Student: The target is Ubiquitin-related modifier 1 from Pucciniales: MAEDDGQETVRTTESISEGQDLIDLKVEFGGGLETLFSNQNSLKIQLPKPHTIRHLVSLLSPQVRPQKSMSLFCSPGPEWDVKPGILPLVNDEDWELLEPSGMHALLKHGDNVMFISTLHGG

The starting binder is a nanobody of 118 residues: EVQLVESGGGLVQPGGSLTLSCAASGFTVSEYDMAWYRQAPGKKRELVAGIAIFGGKFYMDSVKGRFTISRDNAKNSVYLQMNSLRAEDTAVYYCAAMDLGPSEKAYWGQGTLVTVSS

Modelled complex:
Amino acid sequence: MAEDDGQETVRTTESISEGQDLIDLKVEFGGGLETLFSNQNSLKIQLPKPHTIRHLVSLLSPQVRPQKSMSLFCSPGPEWDVKPGILPLVNDEDWELLEPSGMHALLKHGDNVMFISTLHGG
Amino acid sequence: EVQLVESGGGLVQPGGSLTLSCAASGFTVSEYDMAWYRQAPGKKRELVAGIAIFGGKFYMDSVKGRFTISRDNAKNSVYLQMNSLRAEDTAVYYCAAMDLGPSEKAYWGQGTLVTVSS
């Protein structure tokens, strides 16, 4: 359900549609990946449950431009694995150092997630 | 109680069409990645098609252009339209709901058999 501006002030939708299940994230791109996201270095993302990197990747996938280049960012669902050579950092920590790690890593409100390509041309 | 019930399988000639249905109960299909898998005798189960929470669709290469996945939130159901069927499409087709949470639980239906034979 898309709610509109003039509406936030109106009758609130219940907690089911907001706050409790949504977290705000700052998502950054580096190492050339920003070209897949219209040269945006940073995006603000609201992520509903589950708050995993896997779900975040799935949410980012329709924003890749051109859409056919999605395969340069991630595999198709339901796995949504980032491609080899892309390193996610959560608040500057390598995602493999988190617990849970990798695609299972849990995100919190206010987290900064950076996807950086570690491949040099090719 | 989560339940997925597939229907629509059957015997069809090569080049024919079938529509598979998957009715879900106990959860809302729009909150999961929904997918169709298939398993032919002696083969591993393989992903056929899926639809992401946000509506993006994905397909295995051999079915692109022939199969279409769709979701009807009002009926809490997912469909697989299969056209231009081939003998290699013969398999038991399973509907699955894929949880993107840390537990990675998947819920499966019982399967519906599709046989493509002249």
């Amino acid at each position: 359900m898309a709610e509109d501006d003039g509406q936030e002030t109106v009758r609130t939708t219940e907690s089911i549609s907001e706050g409790q299940d949504l977290i705000d994230l700052k998502v950054e791109f580096g190492g050339g990946l920003e070209t897949l996201f219209s040269n945006q270095n940073s995006l603000k993302i609201q992520l509903p449950k589950p708050h995993t990197i896997r779900h975040l990747v799935s949410l980012l996938s329709p924003q890749v431009r051109p859409q056919k280049s999605m395969s340069l960012f991630c595999s198709p669902g339901p796995e949504w694995d980032v491609k080899p050579g892309i390193l996610p950092l959560v608040n500057d920590e390598d995602w493999e150092l988190l617990e849970p790690s990798g695609m299972h890593a849990l995100l919190k409100h206010g987290d900064n997630v950076m996807f950086i390509s570690t491949l040099h041309g090719g | 109680e989560v339940q997925l019930v597939e229907s629509g399988g059957g015997l069809v000639q090569p080049g024919g069409s079938l529509t598979l249905s998957c009715a879900a109960s106990g959860f809302t299909v729009s909150e999961y990645d929904m997918a169709w898998y298939r398993q032919a005798p002696g083969k591993k189960r393989e992903l056929v098609a899926g639809i992401a929470i946000f509506g993006g669709k994905f397909y295995m290469d051999s079915v692109k252009g022939r199969f279409t996945i769709s979701r009807d939130n009002a009926k809490n159901s997912v469909y697989l339209q299969m056209n231009s069927l081939r003998a290699e499409d013969t398999a038991v087709y399973y509907c699955a709901a894929m949880d993107l949470g840390p537990s990675e639980k998947a819920y499966w239906g019982q399967g519906t058999l599709v046989t493509v034979s002249s």

Where do they meet?

Tutor: The site spans the target's helical residues Arg54, His55, Ser58, Leu59, Ser61 and Pro62, and loop residues including Thr52, Gly77 to Trp80, His104 and Leu106. Numbering runs sequentially along each chain, without an antibody scheme. Every structure and binding outcome here comes from computation, not measurement.

Student: Round 1 makes A52L and F54Y in the binder's CDR2. Ala52 grazes target Trp80, while Phe54 rests against target Ser58 and Leu59. What happens?

Tutor: Predicted binding is weaker than for the starting sequence, which remains the working design. No reliable pose emerges. Leucine's bulk or tyrosine's hydroxyl may fit poorly, but their effects cannot be separated.

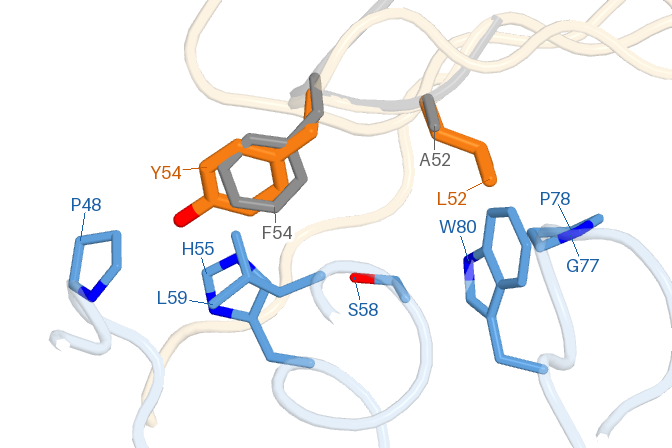
Overlay of A52L and F54Y near target Ser58, Leu59 and Trp80, with old side chains gray, new ones orange and target residues blue. Each close-up shows one of several predicted models, with close polar atoms joined by dashes; only those that persist from model to model count as bonds in the text.

Student: Round 2 is G101I in CDR3, where Gly101 only brushes target Pro50 and Thr52.

Tutor: It underperforms in silico and cannot be placed with confidence. The loop may need glycine's flexibility, or lack room for a branched side chain.

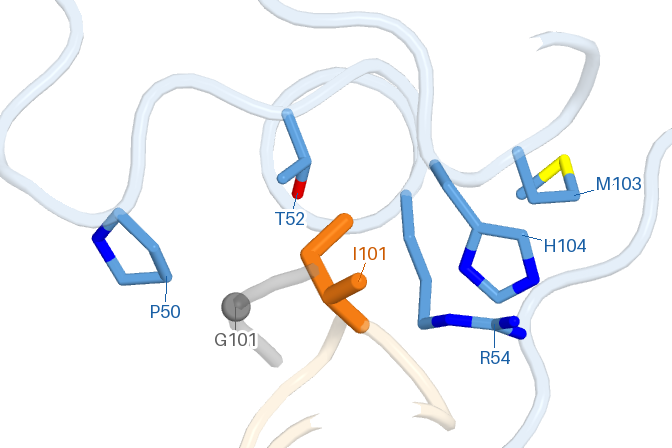
Overlay of G101I near target Pro50, Thr52 and His104.

Student: Round 3 pairs A52L, beside target Trp80, with F54E, replacing the ring on target Ser58 and Leu59.

Tutor: Predicted binding is weaker, with no dependable pose. A charge beside the target's leucine is plausibly costly, though A52L, shared with round 1, could also be responsible.

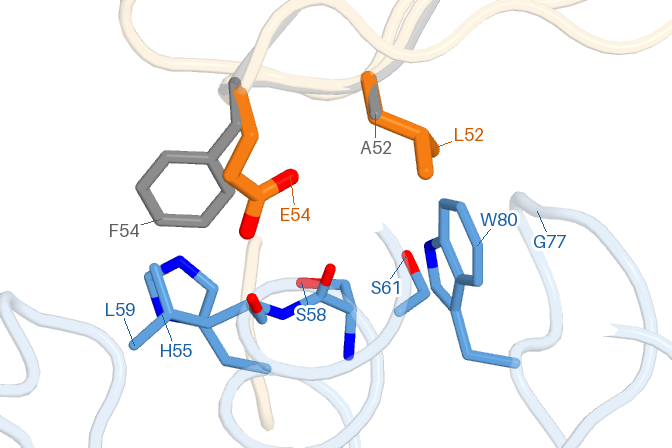
Overlay of A52L and F54E near target Ser58, Leu59 and Trp80.

Student: Round 4 combines F54S, at that same helix contact, with L100E. Binder Leu100 lies against target Arg54, His55 and Trp80, and its backbone hydrogen-bonds to target Thr52.

Tutor: The pair underperforms in silico, leaving the pose uncertain. Two hydrophobic side chains become polar, and either loss could matter.

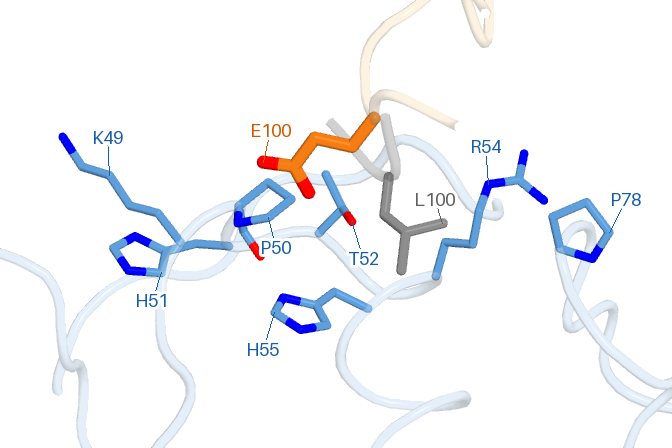
Overlay of L100E near target Thr52, Arg54 and His55.

Student: What about G101M in round 5, at the glycine skimming target Pro50 and Thr52?

Tutor: Computed binding is weaker, and no clear pose forms. Flexible methionine loses out as branched isoleucine does, suggesting that the position favors glycine's size or backbone freedom.

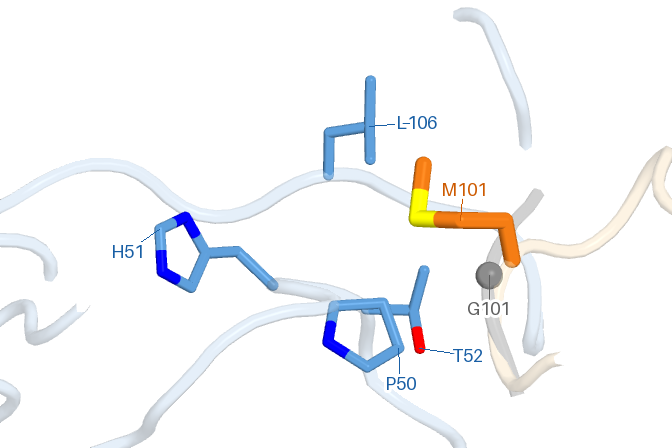
Overlay of G101M near target Pro50, Thr52 and Leu106.

Student: Round 6 makes D33V in CDR1. Asp33 hydrogen-bonds to target Trp80.

Tutor: This underperforms in silico, without a trustworthy pose. Valine's side chain cannot accept a hydrogen bond, which probably explains the loss.

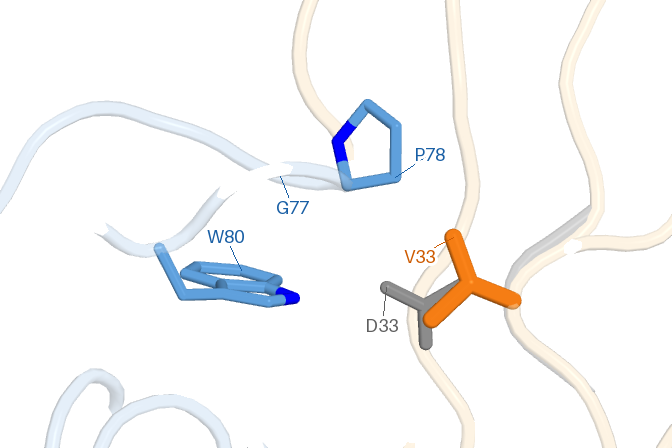
Overlay of D33V near target Gly77, Pro78 and Trp80.

Student: Round 7 is F58Y in CDR2, where Phe58 sits against target Gly77 and Trp80.

Tutor: Predicted binding is far stronger, and this becomes the working design. Tyr58 keeps both contacts and adds target Pro78, which binder Asp33 now touches too. The hydroxyl has no identified hydrogen bond, so the benefit may come from better seating against the loop.

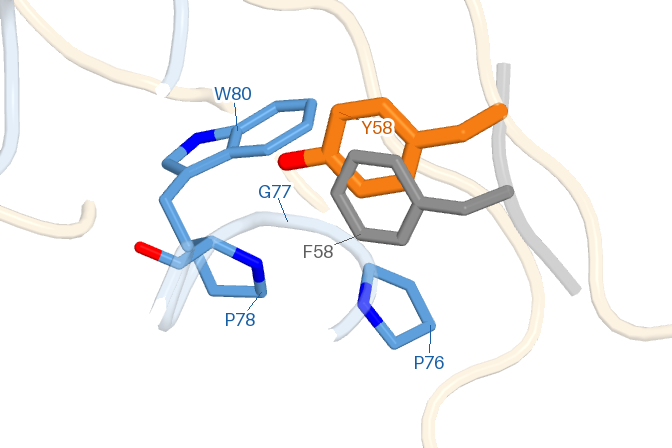
F58Y beside target Gly77, Pro78 and Trp80.

Student: Round 8 makes Y58R, replacing that tyrosine on target Gly77, Pro78 and Trp80.

Tutor: It underperforms the new working design by a wide margin in silico, with no settled pose. Flexible, charged arginine probably cannot reproduce an aromatic ring's fit against this loop.

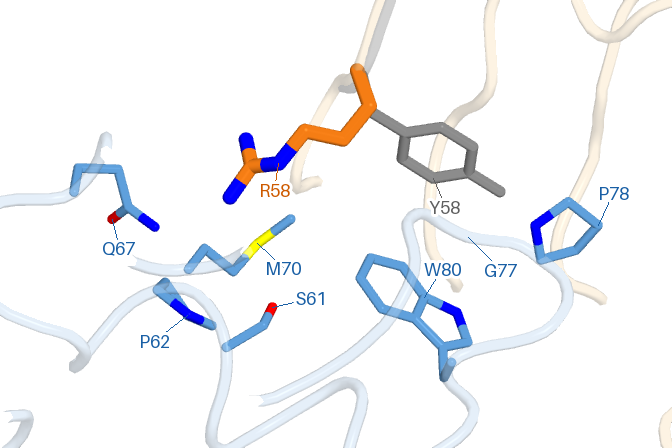
Overlay of Y58R near target Gly77, Pro78 and Trp80.

Student: Round 9 tries P102W in CDR3. Pro102 nestles against target Thr52 and Leu106.

Tutor: Predicted binding is much weaker, and the placement is unreliable. Tryptophan may be too large, and the loop may also depend on proline's rigidity.

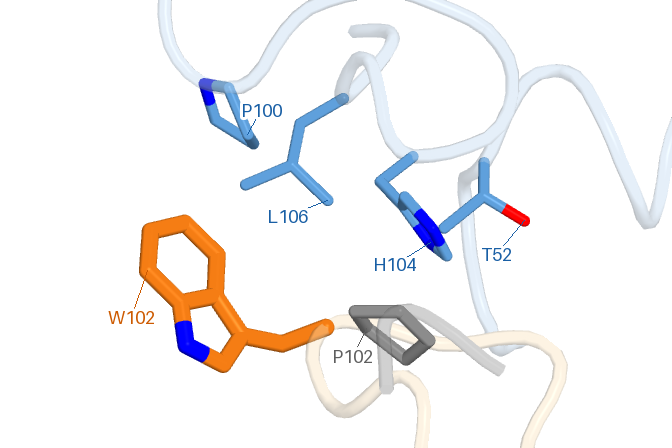
P102W beside target Thr52, His104 and Leu106.

Student: Round 10 brings M98A and E104G in CDR3. Met98 touches target Pro78. Glu104 forms a salt bridge with target Arg54, and both hydrogen-bonds to and leans on target His104.

Tutor: The variant underperforms heavily in silico. Ala98 still touches Pro78, but Gly104 scarcely reaches Arg54, and the pose shifts. Binder Tyr37 gains packing and a hydrogen bond to target Gly77's backbone, and binder Tyr58 reaches target Pro62. However, binder Asp33 and Leu47 lose Pro78, and Asp33 loses its bond to Trp80. Trimming both side chains may remove support for the original pose.

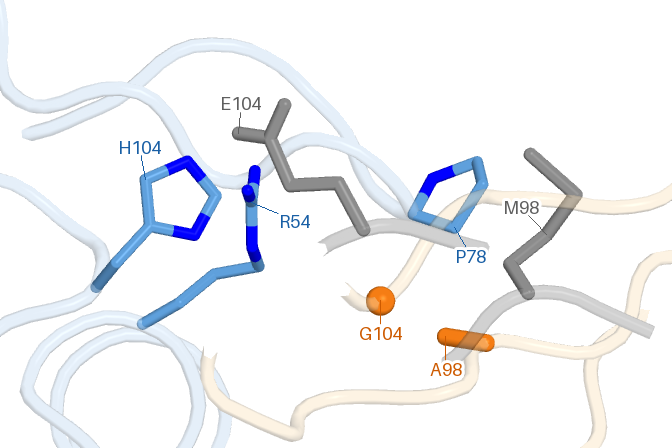
M98A and E104G beside target Arg54, Pro78 and His104.

Student: Round 11 combines L100Y and P102L. Binder Leu100 contacts target Thr52, Arg54, His55 and Trp80, while Pro102 meets target Thr52 and Leu106.

Tutor: Far weaker binding is predicted, with no convincing pose. Tyrosine could crowd the site, or losing proline could loosen CDR3; this pair cannot distinguish the two.

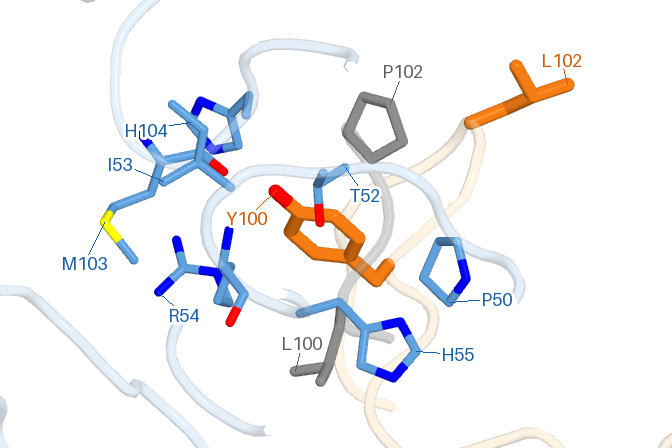
Overlay of L100Y and P102L near target Thr52, Arg54 and His55.

Student: Round 12 makes F54I alone. In the working design, Phe54 covers target Ser58, Leu59 and Pro62.

Tutor: Predicted binding is weaker. Ile54 retains only Leu59, so hydrophobicity alone seems insufficient: the broad ring spans more of the helix.

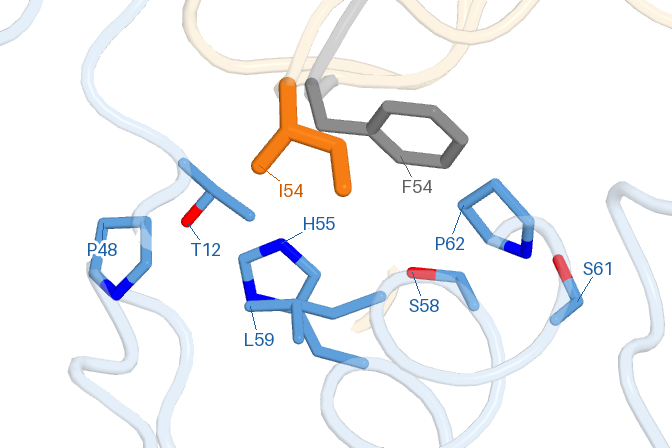
F54I beside target Ser58, Leu59 and Pro62.

Student: Round 13 joins D33E with F54G. Binder Asp33 touches target Pro78 and bonds to Trp80, while Phe54 covers that same helical patch.

Tutor: In silico it underperforms severely, and its pose is unresolved. Glycine removes the ring's packing surface and glutamate lengthens a hydrogen-bonding side chain, so both may contribute.

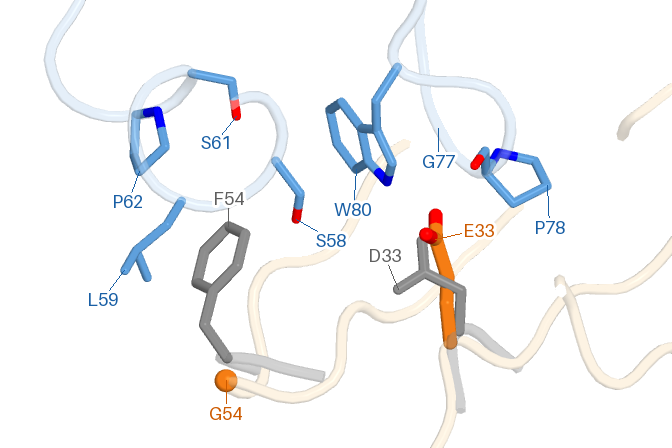
Overlay of D33E and F54G near target Leu59, Pro62, Pro78 and Trp80.

Student: Round 14 makes M98V and E104G, replacing the methionine on target Pro78 and the glutamate engaging target Arg54 and His104.

Tutor: This outperforms the working design in silico, and both changes carry forward. Val98 holds Pro78, Gly104 only grazes Arg54 and His104, and binder Pro102 gains a backbone hydrogen bond to target His104. Round 10 differs only in having alanine at binder position 98, so valine is preferred there, perhaps because it fills the space better. The salt bridge is dispensable in this setting, though neither change alone can be credited with the gain.

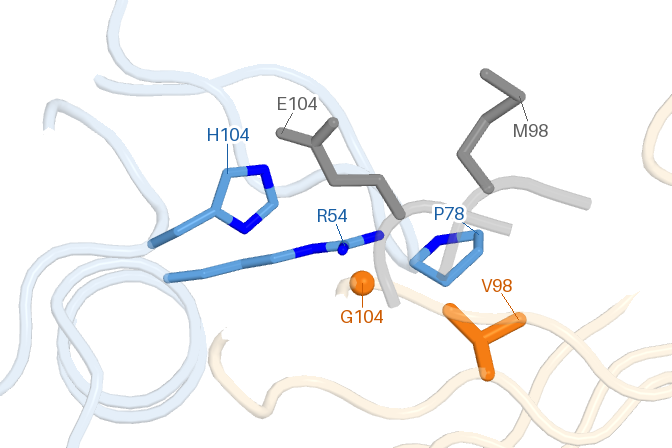
M98V and E104G beside target Arg54, Pro78 and His104.

Student: Round 15 is G104Y, at the glycine now in faint contact with target Arg54 and His104.

Tutor: Predicted binding is stronger, so Tyr104 joins the working design. It lies against target Arg54 and Pro78 and hydrogen-bonds to the backbone of target Pro78 and Glu79. A ring with a polar tip seems well suited to bridging helix and loop.

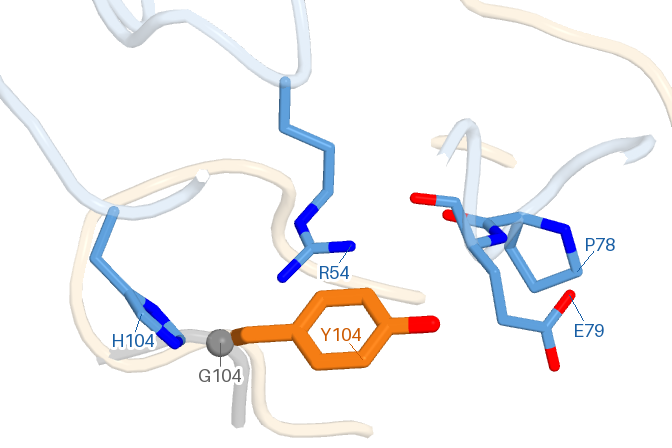
G104Y beside target Arg54, Pro78, Glu79 and His104.

Student: Round 16 tries D33E by itself. Binder Asp33 still touches target Pro78 and bonds to Trp80.

Tutor: It underperforms in silico. Glu33 keeps both interactions and adds packing against Trp80, so the contacts do not explain the result. Ordering a longer side chain may carry a cost.

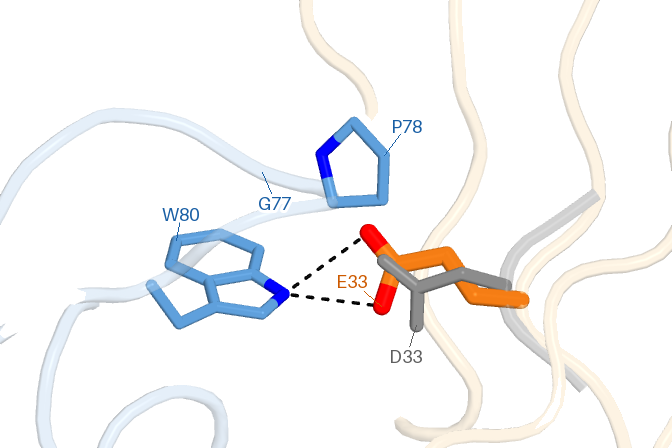
D33E beside target Gly77, Pro78 and Trp80.

Student: Round 17 makes F54N. Binder Phe54 now contacts target Ser58, Leu59, Pro62 and Trp80.

Tutor: Modelled binding is far weaker. Asn54 finds no lasting contact, the pose moves, and target Pro78 loses both its packing with binder Tyr58 and its backbone bond to binder Tyr104. The phenyl ring probably helps anchor the whole arrangement.

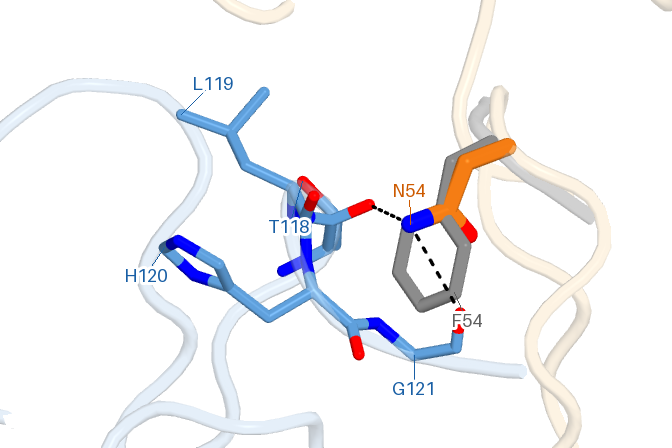
Overlay of F54N with target Thr118, Leu119, His120 and Gly121.

Student: Round 18 is A52Q. Binder Ala52 lightly touches target Ser58 and Trp80.

Tutor: Weaker binding is predicted. Gln52 hydrogen-bonds to Ser58's backbone and rests on Trp80, but the binder's framework residue Leu47 loses target Pro78. Fitting the larger side chain may cost more than its contacts return.

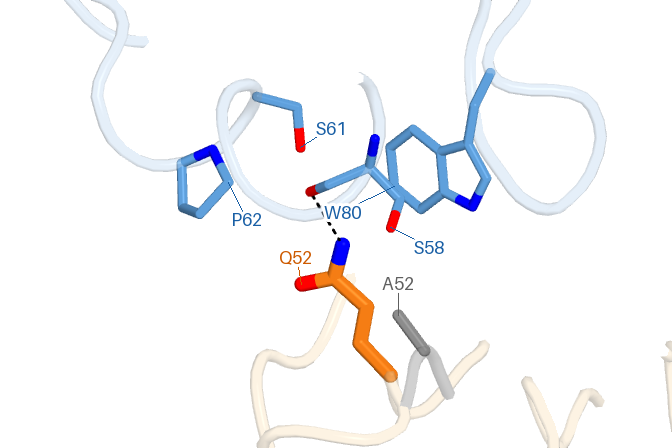
A52Q beside target Ser58, Ser61, Pro62 and Trp80.

Student: Round 19 makes A52G, at the same alanine bordering target Ser58 and Trp80.

Tutor: It underperforms greatly in silico. Gly52 has no stable contact, and the pose shifts, with binder Phe54 leaving target Ser58 and Pro62 and picking up Pro48. Alanine's methyl group may brace CDR2 and position that ring.

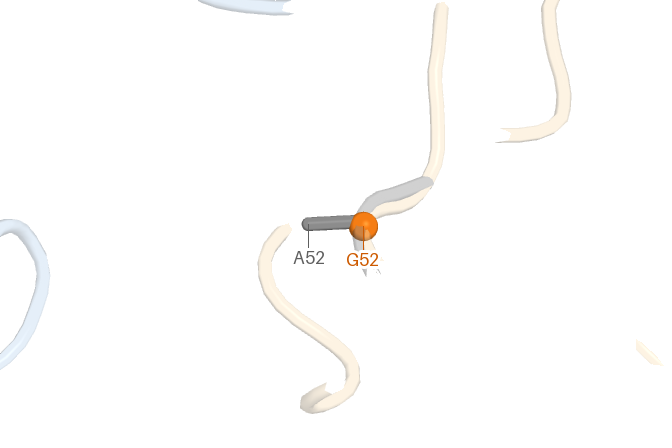
Overlay of A52G, with no target residue close enough to be drawn.

Student: Which design ranks highest overall?

Tutor: The working design from round 15, carrying F58Y, M98V and E104Y relative to the start. Its modelled interface is confident, and its predicted binding is far stronger than the start's.

Its sequence is: EVQLVESGGGLVQPGGSLTLSCAASGFTVSEYDMAWYRQAPGKKRELVAGIAIFGGKYYMDSVKGRFTISRDNAKNSVYLQMNSLRAEDTAVYYCAAVDLGPSYKAYWGQGTLVTVSS

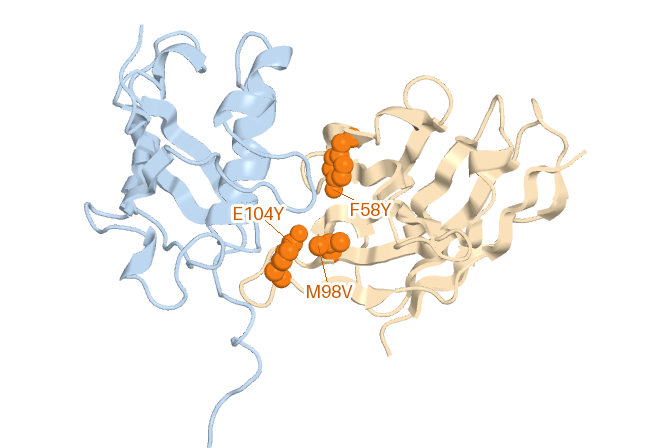
The whole final complex, with the target pale blue, the binder pale orange and side chains that differ from the start as orange spheres.

Student: What does this target want from a binder?

Tutor: The predictions favor aromatic rings around the target's helix and its Gly77 to Trp80 loop. Binder Phe54 spans target Ser58, Leu59, Pro62 and Trp80, binder Tyr58 covers the loop, and binder Tyr104 links target Arg54 to the loop's backbone. They also favor the binder's short Asp33 for bonding to Trp80, and its Val98 against Pro78.

The best model keeps binder Leu100 against target Arg54, His55 and Trp80, and binder Pro102 against target Thr52 and Leu106, each adding a backbone hydrogen bond. Leu100 is only changed in pairs, so its own role is less certain. Binder Leu47 and Ile53 touch target Pro78 and His55 respectively, but are never varied.

On the binder, the predictions favor keeping Ala52 and Gly101, and argue against removing the rings at 54 and 58 or adding bulk at 52, 101 and 102. Extra contacts alone do not ensure stronger predicted binding, and a residue that hardly meets the target may still hold its neighbors in place.